A minibinder against a SnoaL-like domain, one mutation set at a time

Asp120 is the odd one out at this site: an acid grouped with the aromatic residues Phe36, Tyr56, Tyr104, Tyr118 and Trp122 of the target, a SnoaL-like domain-containing protein from Actinomycetes. The binder is a three-helix minibinder of 63 residues. In the starting design, its C-terminal tail reaches this aromatic group, with Phe61 touching Asp120 itself. Helix 3 lies along nonpolar target residues such as Phe8, Leu11 and Ala12, while Lys13 on helix 1 hydrogen-bonds to the target backbone at Ala16 and Glu17. Structures and outcomes alike are computed, with effects judged from the modelled interface, and nothing here was measured.

Target sequence: MTTAVDVFGELARQTAESGAVEVMLDLSADDVVFEFPFAPPGRPTRVEGKPALAEYLKALAGRVRIEGIRDLEVHETVKPEVAIIEMTVTGTVTATGAPYEQSYVSILTVRDGLIVHYRDYWNPLRSAA

Starting design, the first template: SLKEEMRELFSAKGVSEENFEEIYRQVRRAVDASGITDPEEREKKKRLLMYIFLFLRLFPFAQ

Co-folded model of the target and the binder:
């Protein structure tokens, strides 16, 4: 069985090497769901399917320049198809030059080597522009 | 070495030398905190965490 950590590792590797946003789509199931429970008003809390995900990823591009990371942990779980990733990232908001800092908990579920669910929690008190 | 391999990759992706050194230090801290002792597994983990940083540069989902 291909585990969620294995799929996330491959996503990270292919993205790191190619720089291509399309890798996320290639490693996602047709019925993928991304969730953002703490998204601010005016931002989606749920994105369903590859066409909507593609549009969402385009809207995300270039908003923040990530420059640093700390407190990074990748957890396997008792369900090998589910992984949890924790991290704090730092950077700069591109439009304003303001400092950016955010802490994430990401929960990833895979099926047949593809992402079926990706839920990203972050601190809503630190939402950037 | 892993560090030199990643230095080249990070440089090619536009990460400054100063930021690379700090990111590598944070990755080492994370691997040390994990309790992994096998040298091969430690190297695999460092590589994974370095890749995750580059991944996050494209996908900073929090707004």
């Amino acid at each position: 069985m291909t585990t969620a950590v294995d799929v996330f590792g491959e996503l990270a590797r292919q993205t790191a090497e190619s720089g291509a946003v399309e890798v996320m789509l290639d490693l996602s199931a047709d019925d993928v769901v991304f969730e953002f429970p703490f998204a601010p008003p005016g931002r989606p809390t749920r994105v369903e399917g590859k066409p909507a995900l593609a549009e969402y990823l385009k809207a995300l591009a270039g908003r923040v320049r990530i420059e640093g990371i700390r407190d990074l942990e990748v957890h396997e779980t008792v369900k090998p198809e589910v992984a949890i990733i924790e991290m704090t990232v730092t950077g700069t908001v591109t439009a304003t030059g303001a400092p950016y800092e955010q802490s994430y908990v990401s929960i990833l579920t895979v099926r047949d080597g593809l992402i079926v669910h990706y839920r990203d929690y972050w601190n809503p008190l630190r939402s950037a522009a | 070495s892993l560090k030199e391999e990643m230095r080249e990759l990070f440089s090619a992706k536009g990460v400054s030398e100063e930021n690379f050194e700090e990111i590598y230090r944070q990755v080492r801290r994370a691997v040390d905190a994990s309790g992994i002792t096998d040298p091969e597994e430690r190297e695999k983990k460092k590589r994974l965490l370095m890749y995750i940083f580059l991944f996050l540069r494209l996908f900073p989902f929090a707004q």

What happens when helix 3 of the template takes I52V + R57Y?

Prediction: the pair is predicted to greatly diminish binding, so the template stays. Val52 still rests against target Phe8 and Leu72, as Ile52 did. Tyr57 keeps Ile66 and adds Glu67, Ile69 and a hydrogen bond to the backbone of Glu67. Elsewhere, the binder's Leu49 loses Leu72. These contacts do not explain so large a drop.

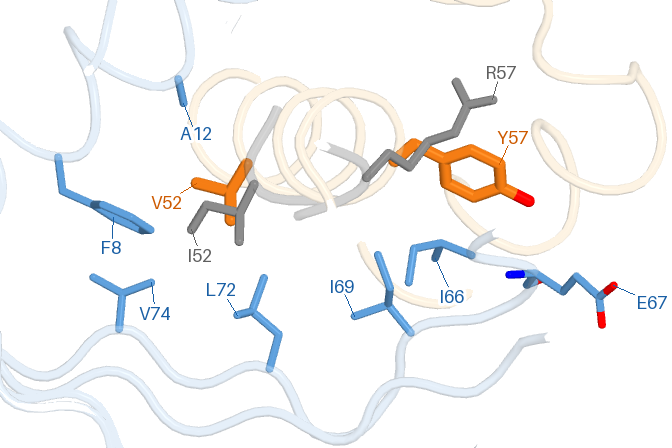
I52V and R57Y near target Phe8, Leu72, Ile66 and Glu67, with the old side chains gray, the new ones orange and the target blue. In every panel, a dashed line is a polar contact in that particular model; a bond that most other predictions lack is treated as absent in the text.

What does K13F + F55I do, with one mutation on helix 1 and the other on helix 3?

Prediction: binding is predicted to be greatly diminished, and the template is unchanged. Lys13 had hydrogen-bonded to the backbone of target Ala16 and Glu17, and Phe55 had filled a nonpolar patch of Phe8, Leu11, Ala12, Thr15 and Met24. The new complex cannot be placed reliably, so its contacts cannot be read. One likely factor is that phenylalanine cannot make lysine's hydrogen bonds.

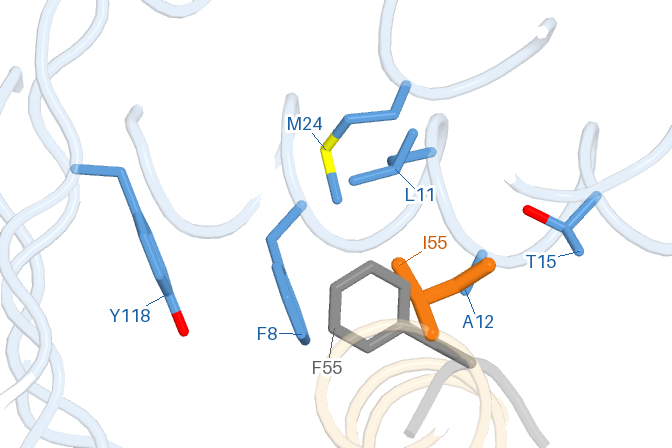
F55I beside target Phe8, Leu11, Ala12, Thr15 and Met24.

How does the template respond to L56A + F59L + F61M + Q63M, which run from the end of helix 3 into the tail?

Prediction: this design is predicted to greatly diminish binding, and the template remains. Leu56 had touched target Met87, but Ala56 makes only faint contact with Ile66 and Ile69. Leu59 keeps Met24 and loses Thr15, Val21 and Leu57. Met61 gives up Phe61's broad aromatic contacts for Tyr104 alone. Met63 gains Arg43, Val64 and Tyr100 but drops the backbone hydrogen bonds to Ser127 and Ala128. Alanine's small size probably explains the loss at 56; the four effects cannot be separated.

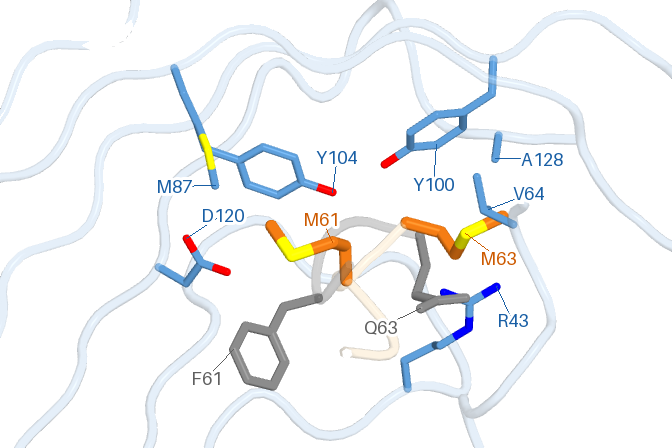
F61M and Q63M near target Tyr104, Tyr100, Val64 and Arg43.

What follows from Y51D + L58Q on helix 3 with F61H + A62P in the tail?

Prediction: a large loss; the set is predicted to diminish binding strongly, and the template carries on. The binder shifts on the target. Tyr51 had touched Ala12, Arg13 and Ala16 and hydrogen-bonded to target Glu17; Asp51 keeps only Ala12 and Arg13. Gln58 makes little contact. His61 swaps the aromatic group for Val89 and Tyr104, while Pro62 touches Phe36, Tyr104, Asp120 and Trp122. An acid at 51 may be repelled by target Glu17, though the other mutations could matter as much.

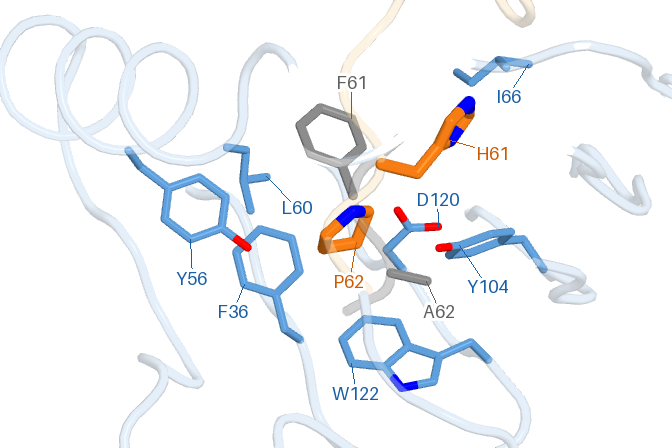
F61H and A62P near target Phe36, Tyr104, Asp120 and Trp122.

Now K13P + F55Y + F59H + Q63R: how does the template fare with changes on helix 1, helix 3 and the tail?

Prediction: the four together are predicted to greatly diminish binding, so none is kept. Arg63 gains much, including a salt bridge with target Asp120, a hydrogen bond to Tyr56 and contact with Phe36, Tyr104 and Trp122. Against that, Pro13 has no steady contact, Tyr55 loses Phe8 and Met24, and His59 loses Thr15 and Val21. The missing lysine hydrogen bonds may again count, but the cause is not isolated. A new salt bridge clearly does not guarantee a better design.

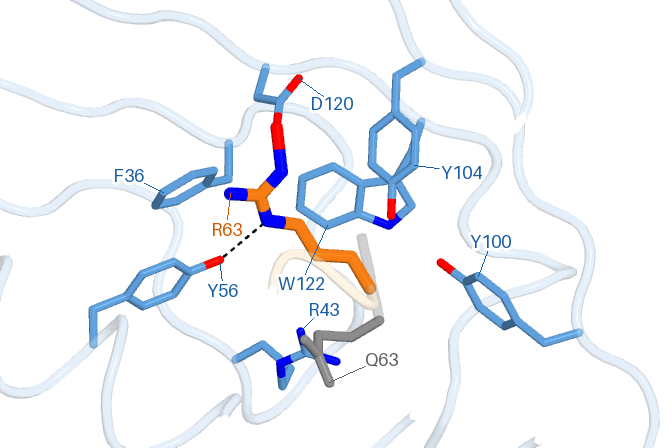
Q63R near target Asp120, Tyr56, Phe36 and Trp122.

What if helix 1 and the tail change together, as L9K + A62L?

Prediction: the pair is predicted to diminish binding greatly, and the template stands. Leu9 had only grazed target Ala16, whereas Lys9 forms a salt bridge with target Glu17. Ala62 had made backbone hydrogen bonds to Tyr100 and Tyr104; Leu62 loses them and rests against Val64, Ile66, Val89 and Tyr104. Leucine's greater bulk may disturb the tail, though L9K is not ruled out as a cause.

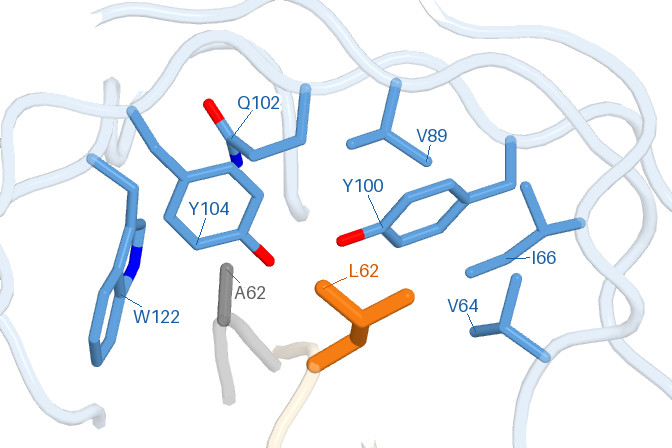
A62L near target Val64, Ile66, Tyr100 and Tyr104.

Can the template take Q26M on helix 2 with Y51F on helix 3?

Prediction: the pair is predicted to greatly diminish binding, leaving the template as it was. Gln26 had lain against target Ile69 and Arg70, and Tyr51 had touched Ala12, Arg13 and Ala16 while hydrogen-bonding to Glu17. The new complex has no reliable placement, so the replacement contacts are unknown. Phenylalanine lacks tyrosine's hydroxyl and cannot make that hydrogen bond, which may contribute.

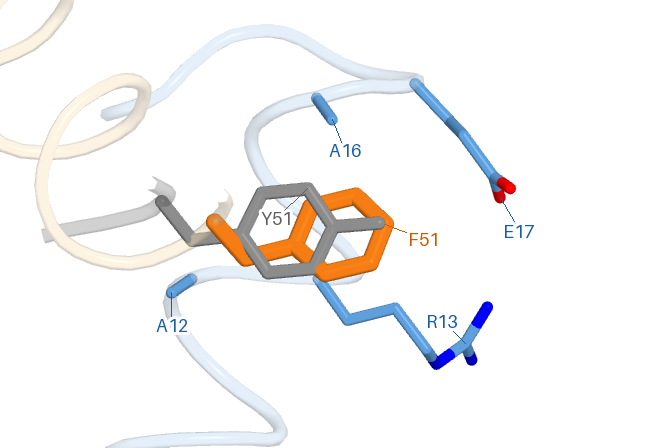
Y51F near target Ala12, Arg13, Ala16 and Glu17.

What becomes of E8R + I23V + Y51E + A62P, spread over all three helices and the tail?

Prediction: binding is predicted to fall greatly, and the template is kept. Residue 8 has no steady target contact before or after. Val23 loses Ile23's faint contacts. Glu51 retains only target Ala12, and Pro62 loses its backbone hydrogen bonds to Tyr100 and Tyr104 as the binder shifts. As with aspartate at 51, repulsion from target Glu17 is a plausible factor, not a proven one.

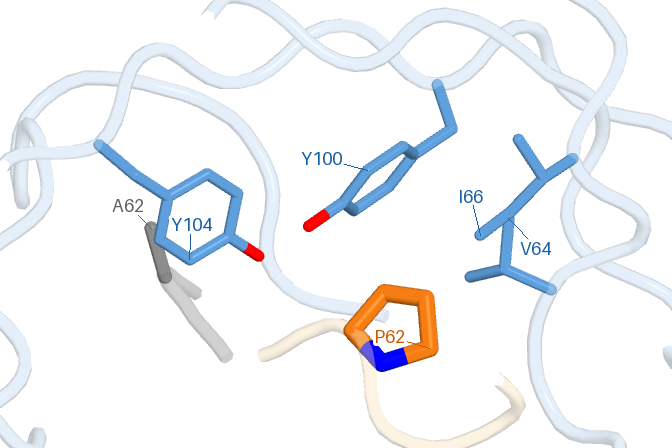
A62P near target Tyr100, Tyr104, Val64 and Ile66, with the old binder laid onto the new pose.

What does A30R on helix 2 do alongside F61H in the tail?

Prediction: this design is predicted to boost binding and becomes the new template. Ala30 had hardly met target Leu72; Arg30 now lies against it, hydrogen-bonds to its backbone and forms a salt bridge with Glu73. His61 leaves the aromatic group and Asp120 for Met87, Val89 and Tyr104. The binder shifts, and Lys13 now hydrogen-bonds to the backbone of Thr15. Opposite charges at Arg30 and Glu73 probably help, but the two mutations are not separated. F61H also appeared in a much weaker design, so its effect depends on its company or is masked by it.

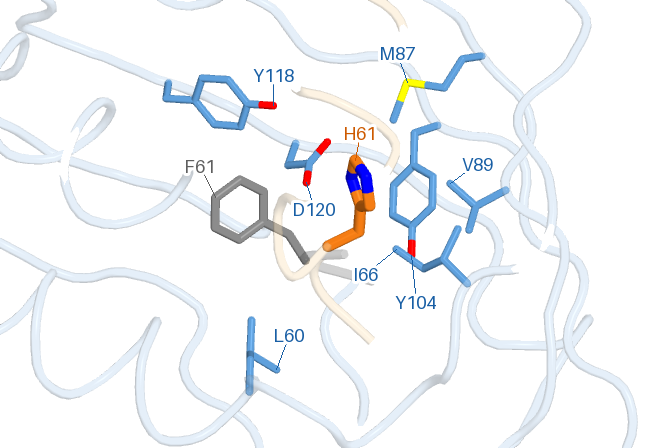
F61H near target Met87, Val89, Tyr104 and Asp120.

How does the new template respond to Q26R on helix 2 and I52L on helix 3?

Prediction: the pair is predicted to greatly diminish binding, so the template with Arg30 and His61 stays. There, Gln26 hydrogen-bonds to the backbone of target Ile69 and touches Arg70, while Ile52 meets Phe8, Ala12 and Leu72. The new pose is too uncertain to show what replaces them. Arginine at 26 would place positive charge near target Arg70, a possible source of repulsion.

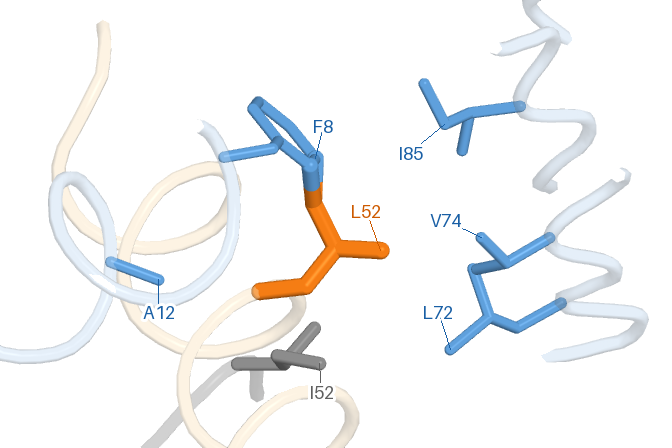
I52L near target Phe8, Ala12 and Leu72.

What if the template takes L9I on helix 1 and L48Y + I52V + R57Y on helix 3?

Prediction: the set is predicted to boost binding, and it is carried forward as the template. Ile9 keeps target Ala16. Tyr48 retains Gly9 and adds Val5, along with a hydrogen bond to Val5's backbone. Val52 keeps Phe8 and Leu72 but loses Ala12. Tyr57, like Arg57, contacts Ile66 and hydrogen-bonds to its backbone. The larger, aromatic Tyr48 is a likely contributor, although no single mutation is isolated. I52V + R57Y did badly on the starting design, so their value seems to depend on context.

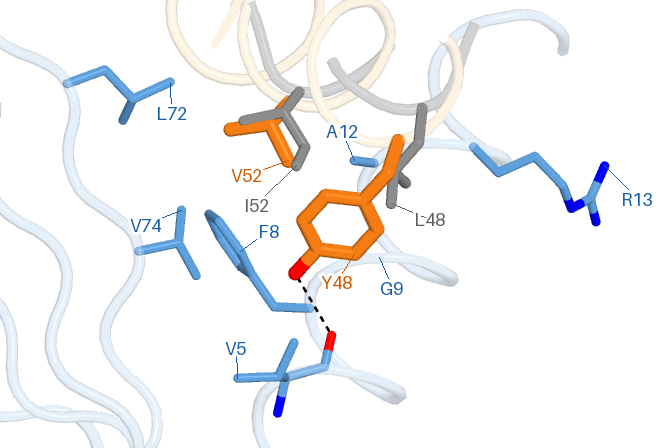
I52V and L48Y near target Val5, Phe8, Gly9 and Leu72.

What happens with I9R + K13E on helix 1, Y48K on helix 3 and F59W in the tail?

Prediction: the four are predicted to diminish binding greatly, and the template stays. Arg9 keeps target Ala16 and gains hydrogen bonds to the backbone of Thr15 and Ala16. Trp59 keeps Phe59's neighbors Ala20, Met24 and Leu57 and adds Val21. But Glu13 and Lys48 have no steady contact, and Arg30 loses its salt bridge with Glu73. Lysine at 48 lacks tyrosine's aromatic surface, one probable weakness among several.

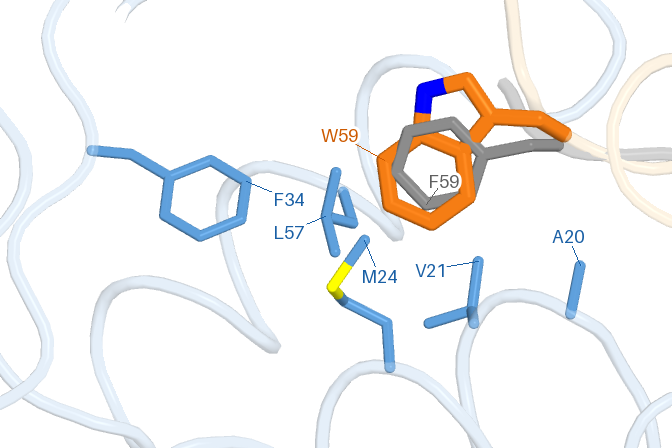
F59W near target Ala20, Val21, Met24 and Leu57.

Does E17D on helix 2 with A62P in the tail change the template's standing?

Prediction: the pair is predicted to leave binding about the same, and the template is retained. The binder's own residue 17 has no steady target contact as glutamate or aspartate. Pro62 keeps target Phe36, Trp122 and the backbone hydrogen bond to Tyr104, and adds contact with Tyr104 and Asp120. His61, however, loses Val89. The gains and losses may roughly cancel.

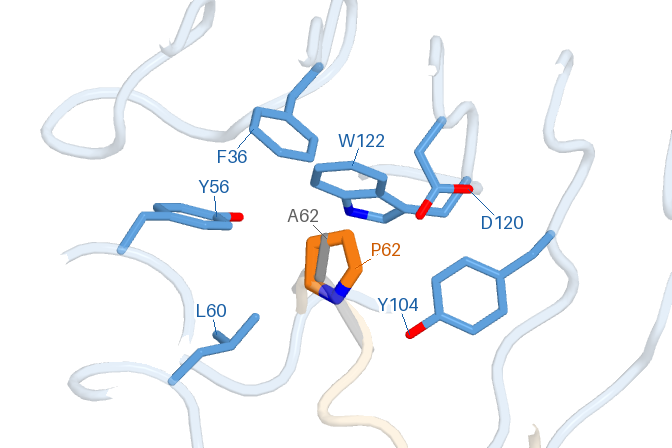
A62P near target Phe36, Tyr104, Asp120 and Trp122.

How does the template handle K13L + N19R + L49F + Y51F, across all three helices?

Prediction: this design is predicted to greatly diminish binding, and it is not kept. Leu13 touches target Thr15 and Ala20 but loses Lys13's hydrogen bonds to the backbone of Thr15 and Ser18. Arg19 has no steady contact. Phe49 moves to Val74 and Glu76. Phe51 leaves Ala12, Arg13 and Ala16 for a different group, including Phe8, Leu27, Val110 and Ile115, as the binder shifts. Without its hydroxyl, residue 51 may favor a more nonpolar setting, but the other mutations could also drive the shift.

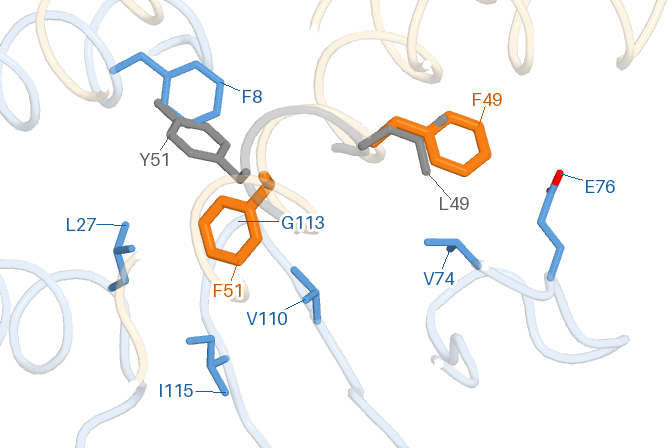
Y51F and L49F near target Phe8, Leu27, Val74 and Ile115, with the old binder laid onto the new pose.

What if L58V on helix 3 joins A62P in the tail?

Prediction: binding is predicted to stay about level, so the template is unchanged. Residue 58 makes only slight contact with target Thr15 and Ala20 in either form, which fits a small effect. Pro62 keeps Phe36, Trp122 and the backbone hydrogen bond to Tyr104 and adds Asp120, while His61 again loses Val89.

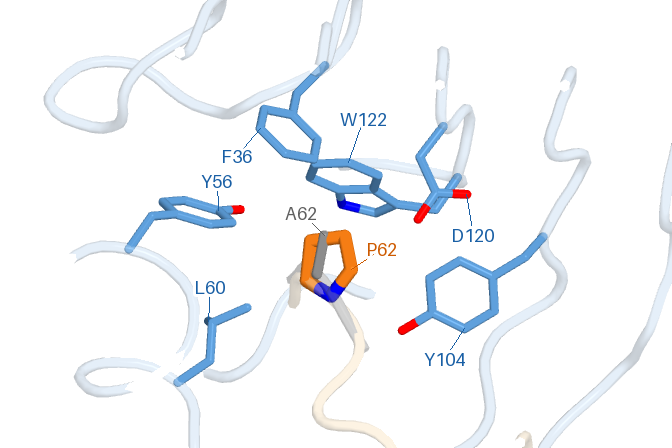
A62P near target Phe36, Tyr104, Asp120 and Trp122 in the design with L58V.

And A33R on helix 2, again with A62P?

Prediction: the two are predicted to make little difference to binding, and the template holds. Residue 33 has no steady target contact as alanine or arginine, so the added charge finds no partner. Pro62 adds Asp120 as before, and His61 loses Val89.

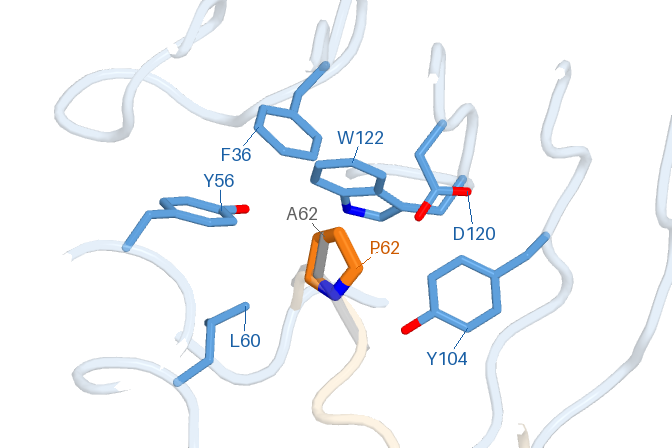
A62P near target Phe36, Tyr104, Asp120 and Trp122 in the design with A33R.

What does F53P + L54F + F55Y + Y57R do to the template's helix 3?

Prediction: the set is predicted to greatly diminish binding, and the template remains. Phe53 had met target Ile69 and Leu72, Leu54 had met Thr15 and Ala16, Phe55 had filled the patch of Phe8, Leu11, Ala12 and Ala20, and Tyr57 had held Ile66. The modelled pose is unreliable, so no new contacts can be cited. Tyrosine would bring a polar hydroxyl to the nonpolar patch at 55, perhaps one problem among four.

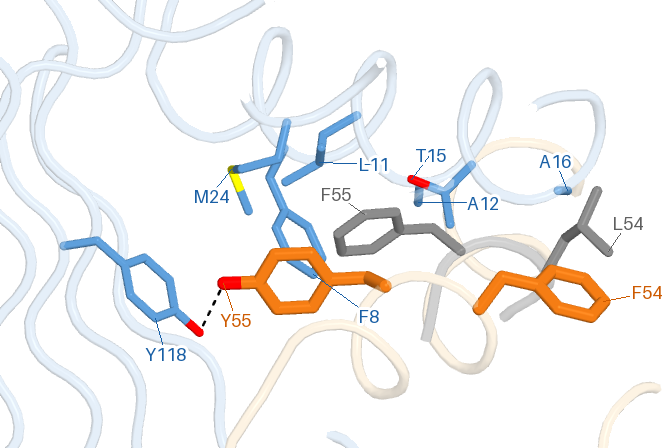
F55Y and L54F near target Phe8, Leu11, Thr15 and Ala16.

How does the template respond to N19D on helix 2, Y48D + F55W on helix 3 and F59L in the tail?

Prediction: the four are predicted to diminish binding greatly, and the template is kept. Asn19 had little contact to lose. Tyr48 had touched target Val5 and Gly9, Phe55 had met Phe8, Leu11, Ala12 and Ala20, and Phe59 had met Ala20, Met24 and Leu57. The new placement is too uncertain to read. Aspartate at 48 offers no aromatic surface, a likely but unisolated weakness.

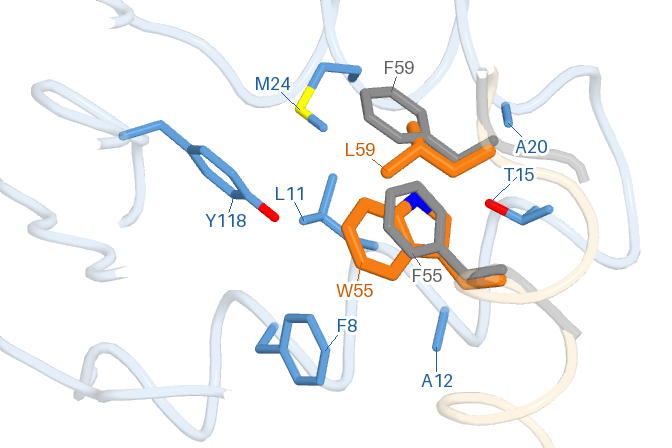
F55W and F59L near target Phe8, Leu11, Ala20 and Met24.

The best design overall is therefore the last template, which carries L9I + A30R + L48Y + I52V + R57Y + F61H. It is predicted to bind far better than the starting design.

Final design: SLKEEMREIFSAKGVSEENFEEIYRQVRRRVDASGITDPEEREKKKRYLMYVFLFLYLFPHAQ

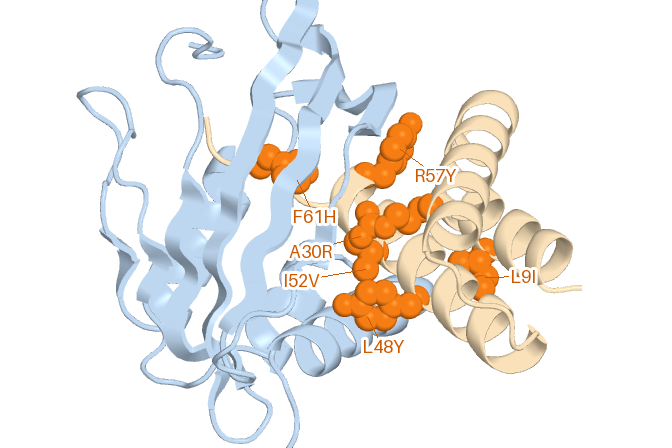
The whole final complex, with the target pale blue, the binder pale orange and the side chains that differ from the start shown as orange spheres.

What this target wants, as far as the predictions show, is a mostly nonpolar helix 3 framed by a few polar anchors. They favor phenylalanine at 55, against target Phe8, Leu11, Ala12 and Ala20; isoleucine, tyrosine and tryptophan there all appeared in much weaker designs. Phenylalanine at 59 is likewise favored over leucine, histidine and tryptophan. Tyrosine is favored at 51, where aspartate, glutamate and phenylalanine fared badly, and at 48, where it reaches Val5 and Gly9. At 52, valine is part of the best design, but its effect varies with its surroundings.

Among the anchors, Lys13 hydrogen-bonds to the target backbone near Thr15 and Ser18, and every replacement tried came with a large loss. Gln26 does the same at Ile69, and both of its replacements fared poorly. Arg30 suits the acidic Glu73. In the tail, His61 belongs to the best design, and position 62 tolerates alanine or proline in the later template, while leucine accompanied a large loss.

The predictions advise against acids at 51, against losing the lysine at 13, and against judging a mutation by its new contacts alone. Nearly all these mutations were tested in company, so each lesson is a lead rather than a proven cause.